# Refining a Minibinder Against a DUF86 Domain-Containing Protein

The target is a DUF86 domain-containing protein.

Target sequence: MFNEVYQYSLETILEHIKVCNKRFSEIKEPSDFIATEYGHILLDAIVTRLQAVGENLKNIFRKHTILEEKYPEIEWNKIIRFRDFISHHYEMLDYEIVFEIGKNHLPKLQTVIEEELKRCSNV

Starting binder sequence: NEEDDVELSEEEEAEAMAEINALYVEAVAKGKPLARKALEIYIDSGGDTLRKTLRKIKKLMAAA

Co-folded model of the target and the binder:
């Protein structure tokens, strides 16, 4: 029997990730974030969604260790660290690191969340 | 080293984080390459306590 709060949290995280990935699709290189006012808007939107992903994951980890145990290939603590850093240093945030996280880590995270949601549905 | 692995209280985490934040501001003032290395250490040390992470960043700053 699955926890409906847990499943809802995963669905919420997935929604944020999908929005992030859609916004990232308009960015070809890190400097695109600062080249135009539109790029700055995309950066702000992406960072806001990354904060929401990290916060929701932190809340899940407070109650459950399922994700960490089942998906050790995801560096969950690094994701939490990045969200914590954003909240303290937004104005000094390195947009190149935001780009790297989006390109290298978000797709893997999306796959894992989708797989976990499929498992919840098959109970 | 072993004390670095001990779980931190909320106050101890806040103190360690405050020191990390101050070191990051210092790293930014010294230049983007150092600031990037400090941030990379902070993120890559996600499995460590904040005290252990702080020690790694102090080591970076001392070598810079």
């Amino acid at each position: 029997m699955f926890n409906e709060v847990y499943q809802y949290s995963l669905e919420t995280i997935l929604e944020h990730i999908k929005v992030c990935n859609k916004r990232f699709s308009e960015i070809k290189e890190p400097s695109d974030f600062i080249a135009t006012e539109y790029g700055h808007i995309l950066l702000d939107a992406i960072v806001t969604r990354l904060q929401a992903v990290g916060e929701n994951l932190k809340n899940i980890f407070r109650k459950h260790t399922i994700l960490e145990e089942k998906y050790p290939e995801i560096e969950w603590n690094k994701i939490i660290r990045f969200r914590d850093f954003i909240s303290h240093h937004y104005e000094m945030l390195d947009y190149e690191i935001v780009f790297e996280i989006g390109k290298n880590h978000l797709p893997k995270l999306q796959t894992v969340i989708e797989e976990e949601l499929k498992r919840c549905s098959n109970v | 080293n072993e004390e670095d692995d001990v779980e931190l209280s909320e106050e101890e985490e806040a103190e360690a984080m405050a020191e990390i934040n101050a070191l990051y501001v210092e790293a930014v003032a010294k230049g983007k390459p150092l600031a990037r290395k400090a941030l990379e250490i902070y993120i890559d040390s996600g499995g460590d306590t904040l005290r252990k992470t702080l020690r790694k960043i102090k080591k970076l700053m001392a070598a810079a």

All structures and outcomes here are computed predictions, and none has been checked by experiment.

## Around target Arg81, Phe85 and Met92

Round 1 applies Thr53Glu to the starting binder, which serves as the incumbent, the design to beat. Thr53, in helix 3, lies against target Arg81 and forms a hydrogen bond with it. The variant comes out behind in the prediction and is set aside. It cannot be placed on the target with confidence, so its contacts are unknown. Glutamate could in principle pair with arginine, but it is longer than threonine, and this spot may suit only a compact side chain.

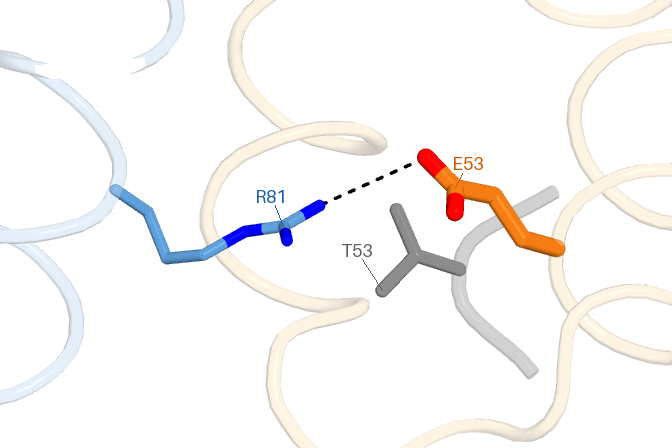
Thr53Glu is shown near target Arg81, with the old side chain in gray, the new one in orange and the target in blue. Throughout, dashed lines are the polar contacts of just the one model drawn; some don't hold up in repeat predictions, and the text doesn't count them.

Round 2 tests Leu39Asp in helix 2, where the leucine rests on target Phe85 and Ile97. Predicted affinity decreases, and Leu39 stays. No reliable bound arrangement emerges. A likely cause is the cost of stripping water from a charged carboxylate to set it against nonpolar side chains.

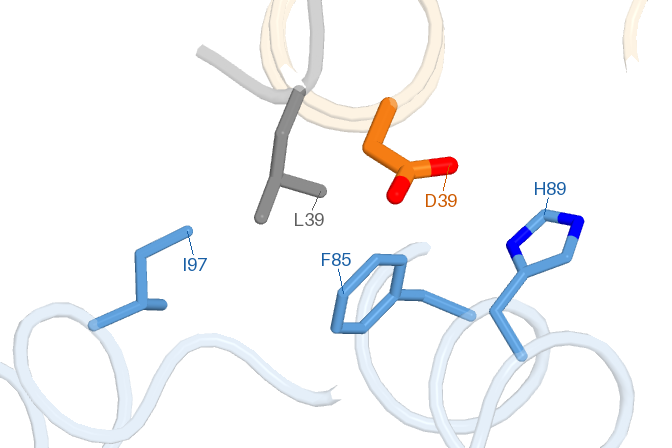
Leu39Asp is shown with target Phe85, His89 and Ile97.

In round 3, Val25Phe enlarges a helix 1 residue that touches target Met92. The mutation is predicted to be tolerated, with no clear gain, so the incumbent stands. The phenylalanine reaches target His89 as well as Met92, and contacts appear elsewhere, including binder Met17 against target His88. Touching more of the target does not by itself improve a design.

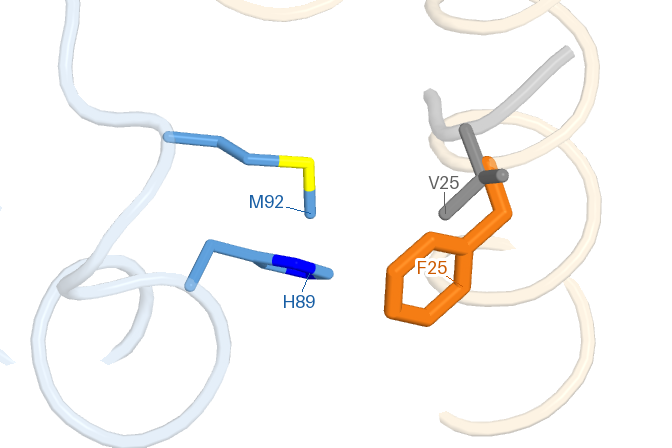
Val25Phe appears beside target His89 and Met92.

Round 4 combines Tyr24Leu and Thr53Trp. Tyr24, in helix 1, nestles against target Phe85, His89 and Met92, while Thr53 bonds to target Arg81. The modelled interface deteriorates, and neither mutation is kept. The binder's placement becomes uncertain. Losing the broad aromatic ring at position 24 could be responsible, as could crowding at position 53, and this pairing cannot separate them.

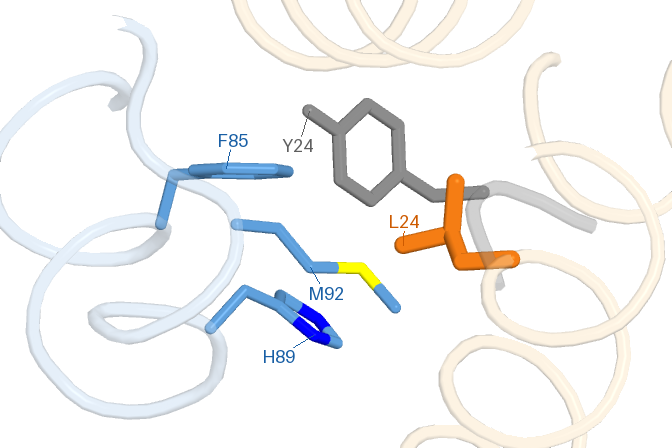
Tyr24Leu is drawn with target Phe85, His89 and Met92.

## The charged contacts of helix 2 and the following loop

Round 5 makes Arg36Lys in helix 2. The arginine forms salt bridges with target Asp94, Glu96 and Glu100 and leans on target Ile97. The variant draws level in the prediction, leaving Arg36 in place. Lysine retains only the bridge to Glu96, which suggests that a positive charge near this acidic patch matters more than the full arginine network.

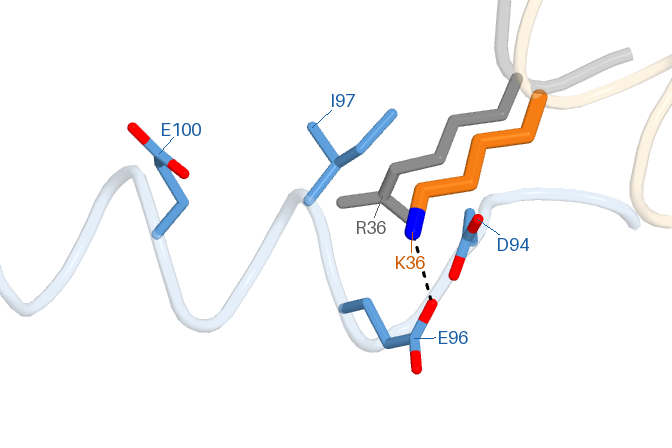
Arg36Lys is shown with target Asp94, Glu96, Ile97 and Glu100.

Round 6 pairs Ile43Arg with Asp48Val. Ile43, in helix 2, contacts target Lys78 and Phe82, and the loop residue Asp48 hydrogen-bonds through its backbone to target Arg81. Together the mutations are predicted to be damaging, and both are dropped. There is no dependable model of the complex. Arginine may be repelled by Lys78, or the branched valine may reshape the loop, but neither effect is isolated.

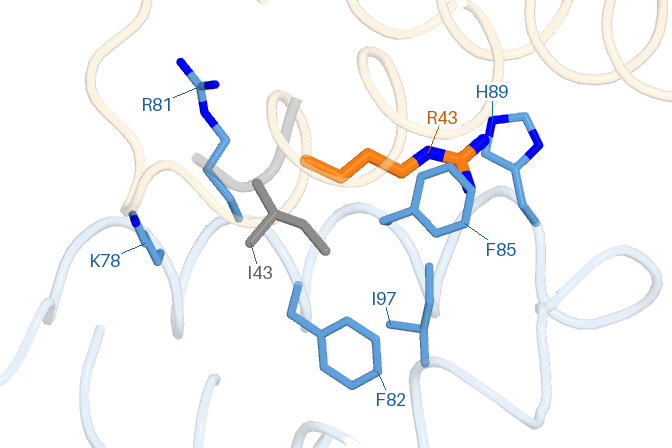
Ile43Arg, with the variant laid onto the earlier design's pose, is shown among target residues including Lys78, Arg81 and Phe82.

Round 7 introduces Gly46Tyr in the same loop, where glycine only grazes target Asn77, Lys78 and Arg81. Predicted affinity decreases, so the glycine remains. The variant has no well-defined position on the target. The loop may need backbone angles that glycine adopts easily, or it may lack room for a ring.

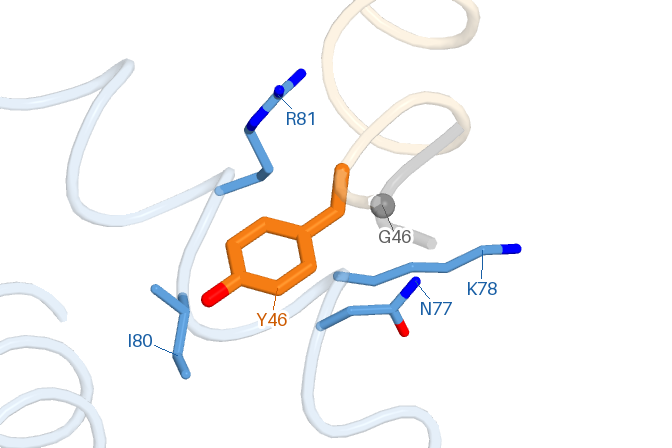
Gly46Tyr appears with target Asn77, Lys78, Ile80 and Arg81.

## The target's histidine pair

Round 8 brings together Asn21His and Tyr42Leu. Asn21, in helix 1, sits against target His88 and His89 and hydrogen-bonds to the latter. Tyr42, in helix 2, lies on target Arg81 and Phe85, with its backbone bonded to Arg81. Predicted affinity is essentially unchanged, and the incumbent is retained. Each replacement reproduces its predecessor's contacts, while binder Ser45 and Leu50 also engage Arg81. Leucine probably suffices because it supplies nonpolar surface and the backbone bond needs no particular side chain.

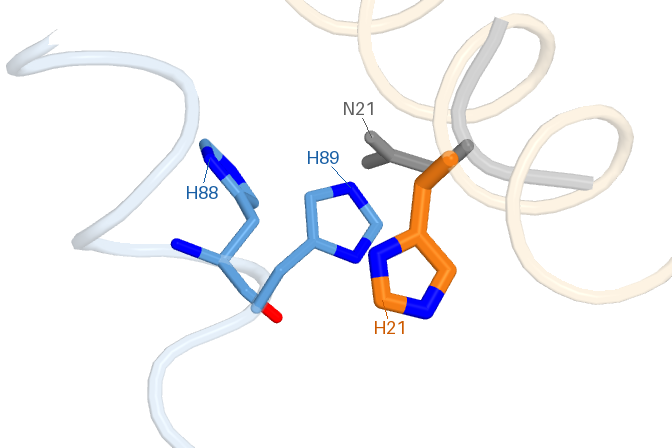
Asn21His is shown beside target His88 and His89.

Round 9 tries Asn21Tyr, again replacing the asparagine that meets the target histidines. The variant comes out neither ahead nor behind in the prediction and is not adopted. Tyrosine rests on His89 but gives up the hydrogen bond and the His88 contact. Its larger surface may offset those losses.

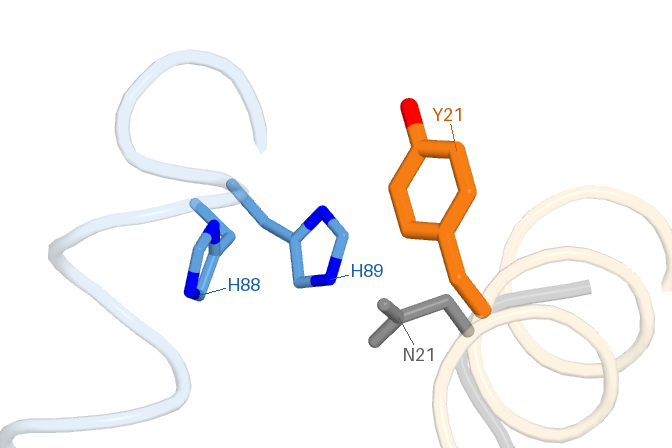
Asn21Tyr is drawn with target His88 and His89.

## The target's acidic patch and its nonpolar border

In round 10, Lys32Asp reverses the charge of a helix 2 residue that forms a salt bridge with target Glu96. The mutation is predicted to be tolerated, though it does not displace the incumbent. Aspartate makes no persistent contact with the target. The lysine bridge therefore seems to contribute little, as is common for ion pairs exposed to water.

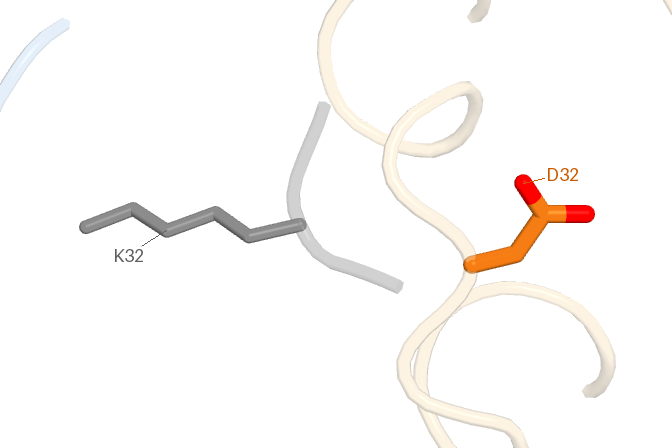
Lys32Asp is shown with the old binder laid onto the new pose and no target residue near enough to draw.

Round 11 combines Arg36Glu with Thr49Asp. Arg36 pairs with target Asp94, Glu96 and Glu100, whereas Thr49, in the loop, only brushes target Arg81. This variant comes out behind in the prediction and is discarded. No trustworthy complex is obtained. Repulsion between the new glutamate and the acidic patch is plausible and fits the tolerance for lysine in round 5, although Thr49Asp may share the blame.

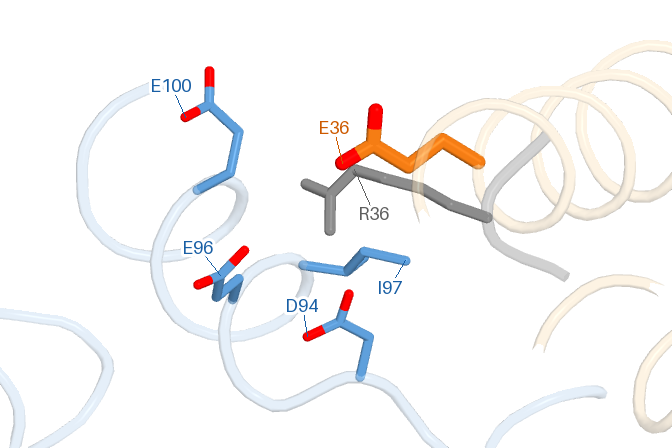
Arg36Glu appears with target Asp94, Glu96, Ile97 and Glu100.

Round 12 tests Leu39Gln and Thr49Ser, changing the leucine that rests on target Phe85 and Ile97 and the threonine at the fringe of target Arg81. The modelled interface holds steady, and the incumbent carries on unchanged. Glutamine preserves the leucine's contacts, touches target Asp94 and hydrogen-bonds to the backbone of target Met92 and Asp94, while Ser49 stays peripheral. Unlike the aspartate of round 2, glutamine is neutral and has the reach to find polar partners, which may repay the cost of burying it.

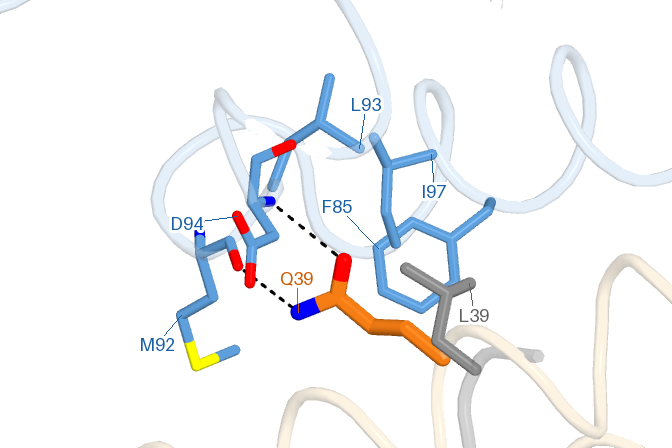
Leu39Gln is shown with target Phe85, Met92, Leu93, Asp94 and Ile97.

## From target His88 to Ile97

Round 13 makes Asn21Asp, exchanging the amide that touches target His88 and bonds to target His89 for a carboxylate of similar size. Predicted affinity increases, and the variant becomes the incumbent. Asp21 hydrogen-bonds to His88 as well as His89. Elsewhere, binder Met17 meets His88 and binder Ser45 bonds to target Arg81. A short, negatively charged acceptor appears to suit the histidine pair better than asparagine, histidine or tyrosine does.

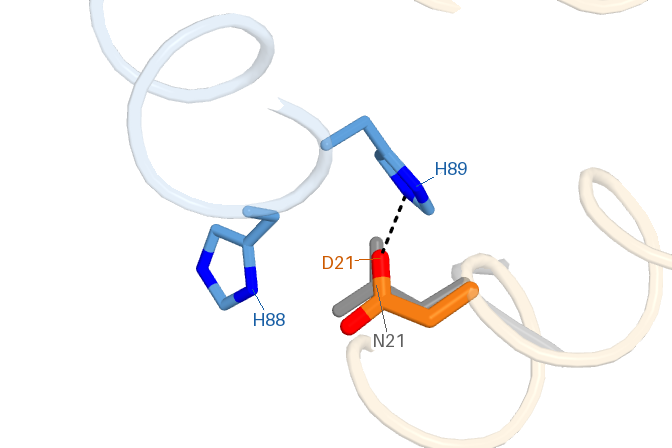
Asn21Asp is shown next to target His88 and His89.

Round 14 adds Met17Gln and Leu39Met to the Asp21 design. Met17, in helix 1, touches target His88, and Leu39 still lies on target Phe85 and Ile97. The pair comes out ahead in the prediction, and both mutations are carried forward. Gln17 keeps the His88 contact, while Met39 extends the leucine's footprint to target Phe82. Binder Tyr24 gains a hydrogen bond to the backbone of target Met92, binder Tyr42 reaches target Asp84, and binder Val25 loses touch with Met92. Flexible methionine may fill the nonpolar patch more completely, but the credit belongs to the two mutations jointly.

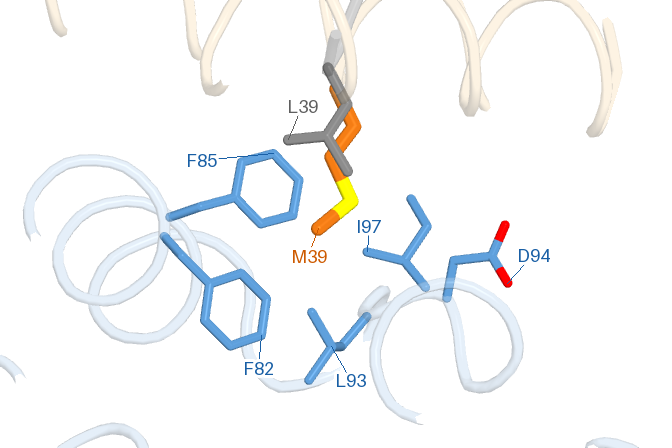
Leu39Met is drawn with target Phe82, Phe85, Leu93, Asp94 and Ile97.

Round 15 applies Lys32Arg to the lysine that pairs with target Glu96. The mutation is predicted to be advantageous and joins the incumbent. Arginine forms salt bridges with target Asp94 and Glu96 and lies against target Tyr95 and Glu96. Nearby, binder Arg36 and Met39 settle against Asp94, and binder Glu40 meets target Ile97. Since losing the lysine costs little in round 10, the gain probably comes from the broad, flat guanidinium group, which can both bridge and pack, more than from charge alone.

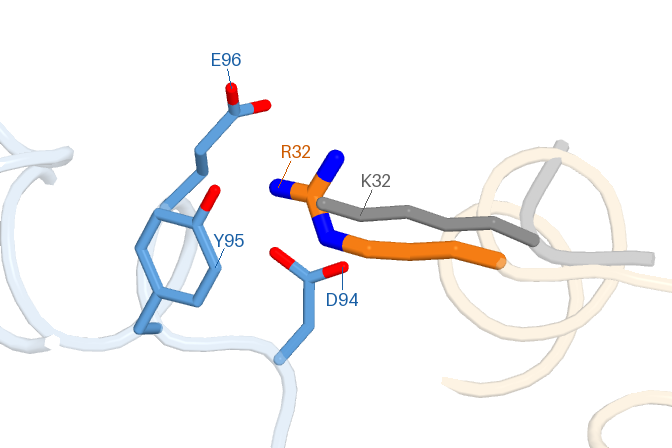
Lys32Arg appears beside target Asp94, Tyr95 and Glu96.

## The surroundings of target Arg81

Round 16 combines Tyr42Ile and Ser45Asp in helix 2. In the incumbent, Tyr42 contacts target Arg81, Asp84 and Phe85, and both its backbone and Ser45 hydrogen-bond to Arg81. The modelled interface deteriorates sharply, and the pair is rejected. Ile42 touches only Phe85, while Asp45 lies against target Glu75, Asn77 and Lys78, bonding to the backbone of Asn77 and Lys78. Binder positions 42, 45 and 53 all lose their hydrogen bonds to Arg81, and binder Asp44 loses its salt bridge to Lys78. New contacts elsewhere apparently cannot replace this network. Either mutation could be the cause, though round 8 shows that tyrosine itself is not always required at position 42.

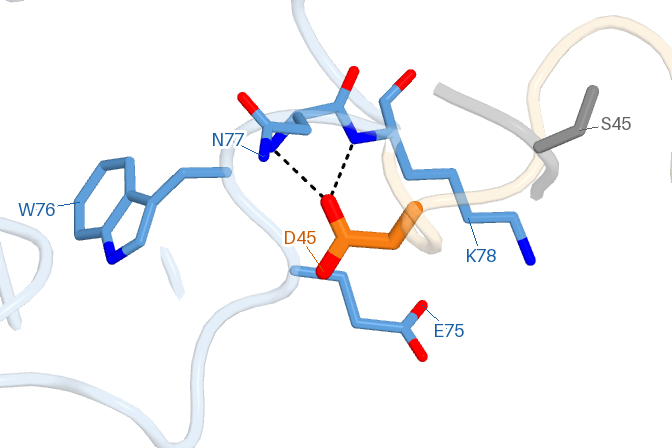
Ser45Asp, with the old binder laid onto the new pose, is shown near target Glu75, Trp76, Asn77 and Lys78.

Round 17 tests Thr53Gln, altering the helix 3 threonine that hydrogen-bonds to target Arg81. Predicted affinity decreases steeply, so Thr53 stays. Glutamine still bonds to Arg81, and binder Gln17 now does too, while binder Tyr42 gains contact with target His89. Farther off, binder Arg32 no longer packs against target Glu96, nor binder Arg36 and Met39 against target Asp94. These changes do not readily explain so large a loss. A longer side chain may shift the binder's seating, an inference consistent with the glutamate and tryptophan variants.

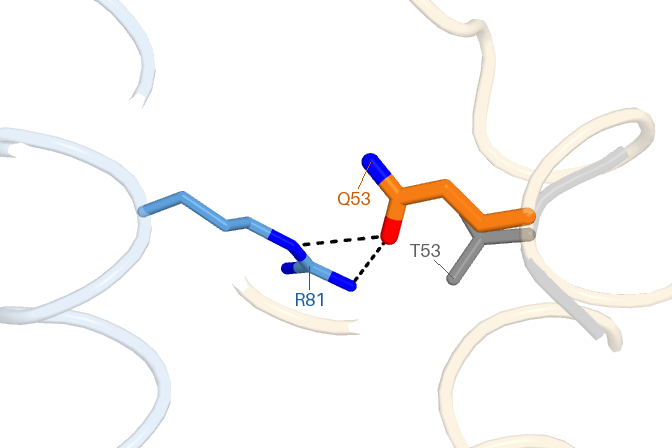
Thr53Gln is shown beside target Arg81.

## The interface as a whole

The best design overall is the incumbent from round 15. It carries Met17Gln, Asn21Asp, Lys32Arg and Leu39Met, and comes out far ahead of the starting binder in the prediction.

Final binder sequence: NEEDDVELSEEEEAEAQAEIDALYVEAVAKGRPLARKAMEIYIDSGGDTLRKTLRKIKKLMAAA

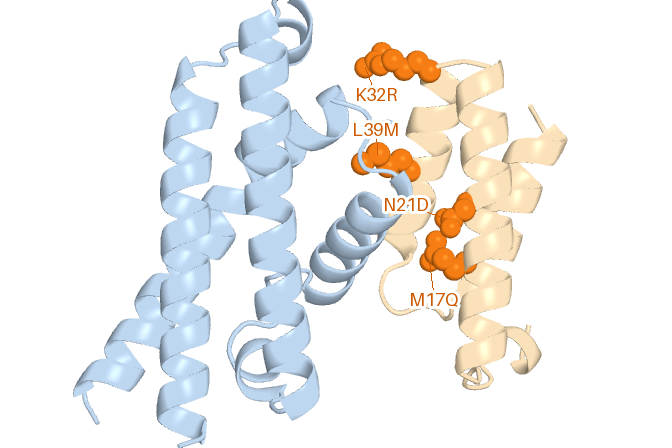
The final complex shows the target in pale blue and the binder in pale orange, with orange spheres marking the side chains that differ from the start.

The predictions favor a binder that surrounds target Arg81 with hydrogen bonds, supplied by Ser45, a compact Thr53 and the backbone at positions 42 and 48. Beside this network, the target's nonpolar surface of Phe82, Phe85, Met92 and Ile97 is covered by binder Tyr24, Val28, Met39, Tyr42 and Ile43. Position 39 fares best with an uncharged side chain, and methionine there, together with Gln17, is the preferred combination. The target histidines are best matched by aspartate at binder position 21, and the acidic patch by arginine at 32 and a positive residue at 36.

The predictions argue against longer side chains at binder position 53, a carboxylate at 39 and a bulky replacement for Gly46. With less certainty, because they are tested only in pairs, they also disfavor a negative charge at 36, 45 or 49, arginine at 43, valine at 48, isoleucine at 42 and loss of the ring at 24.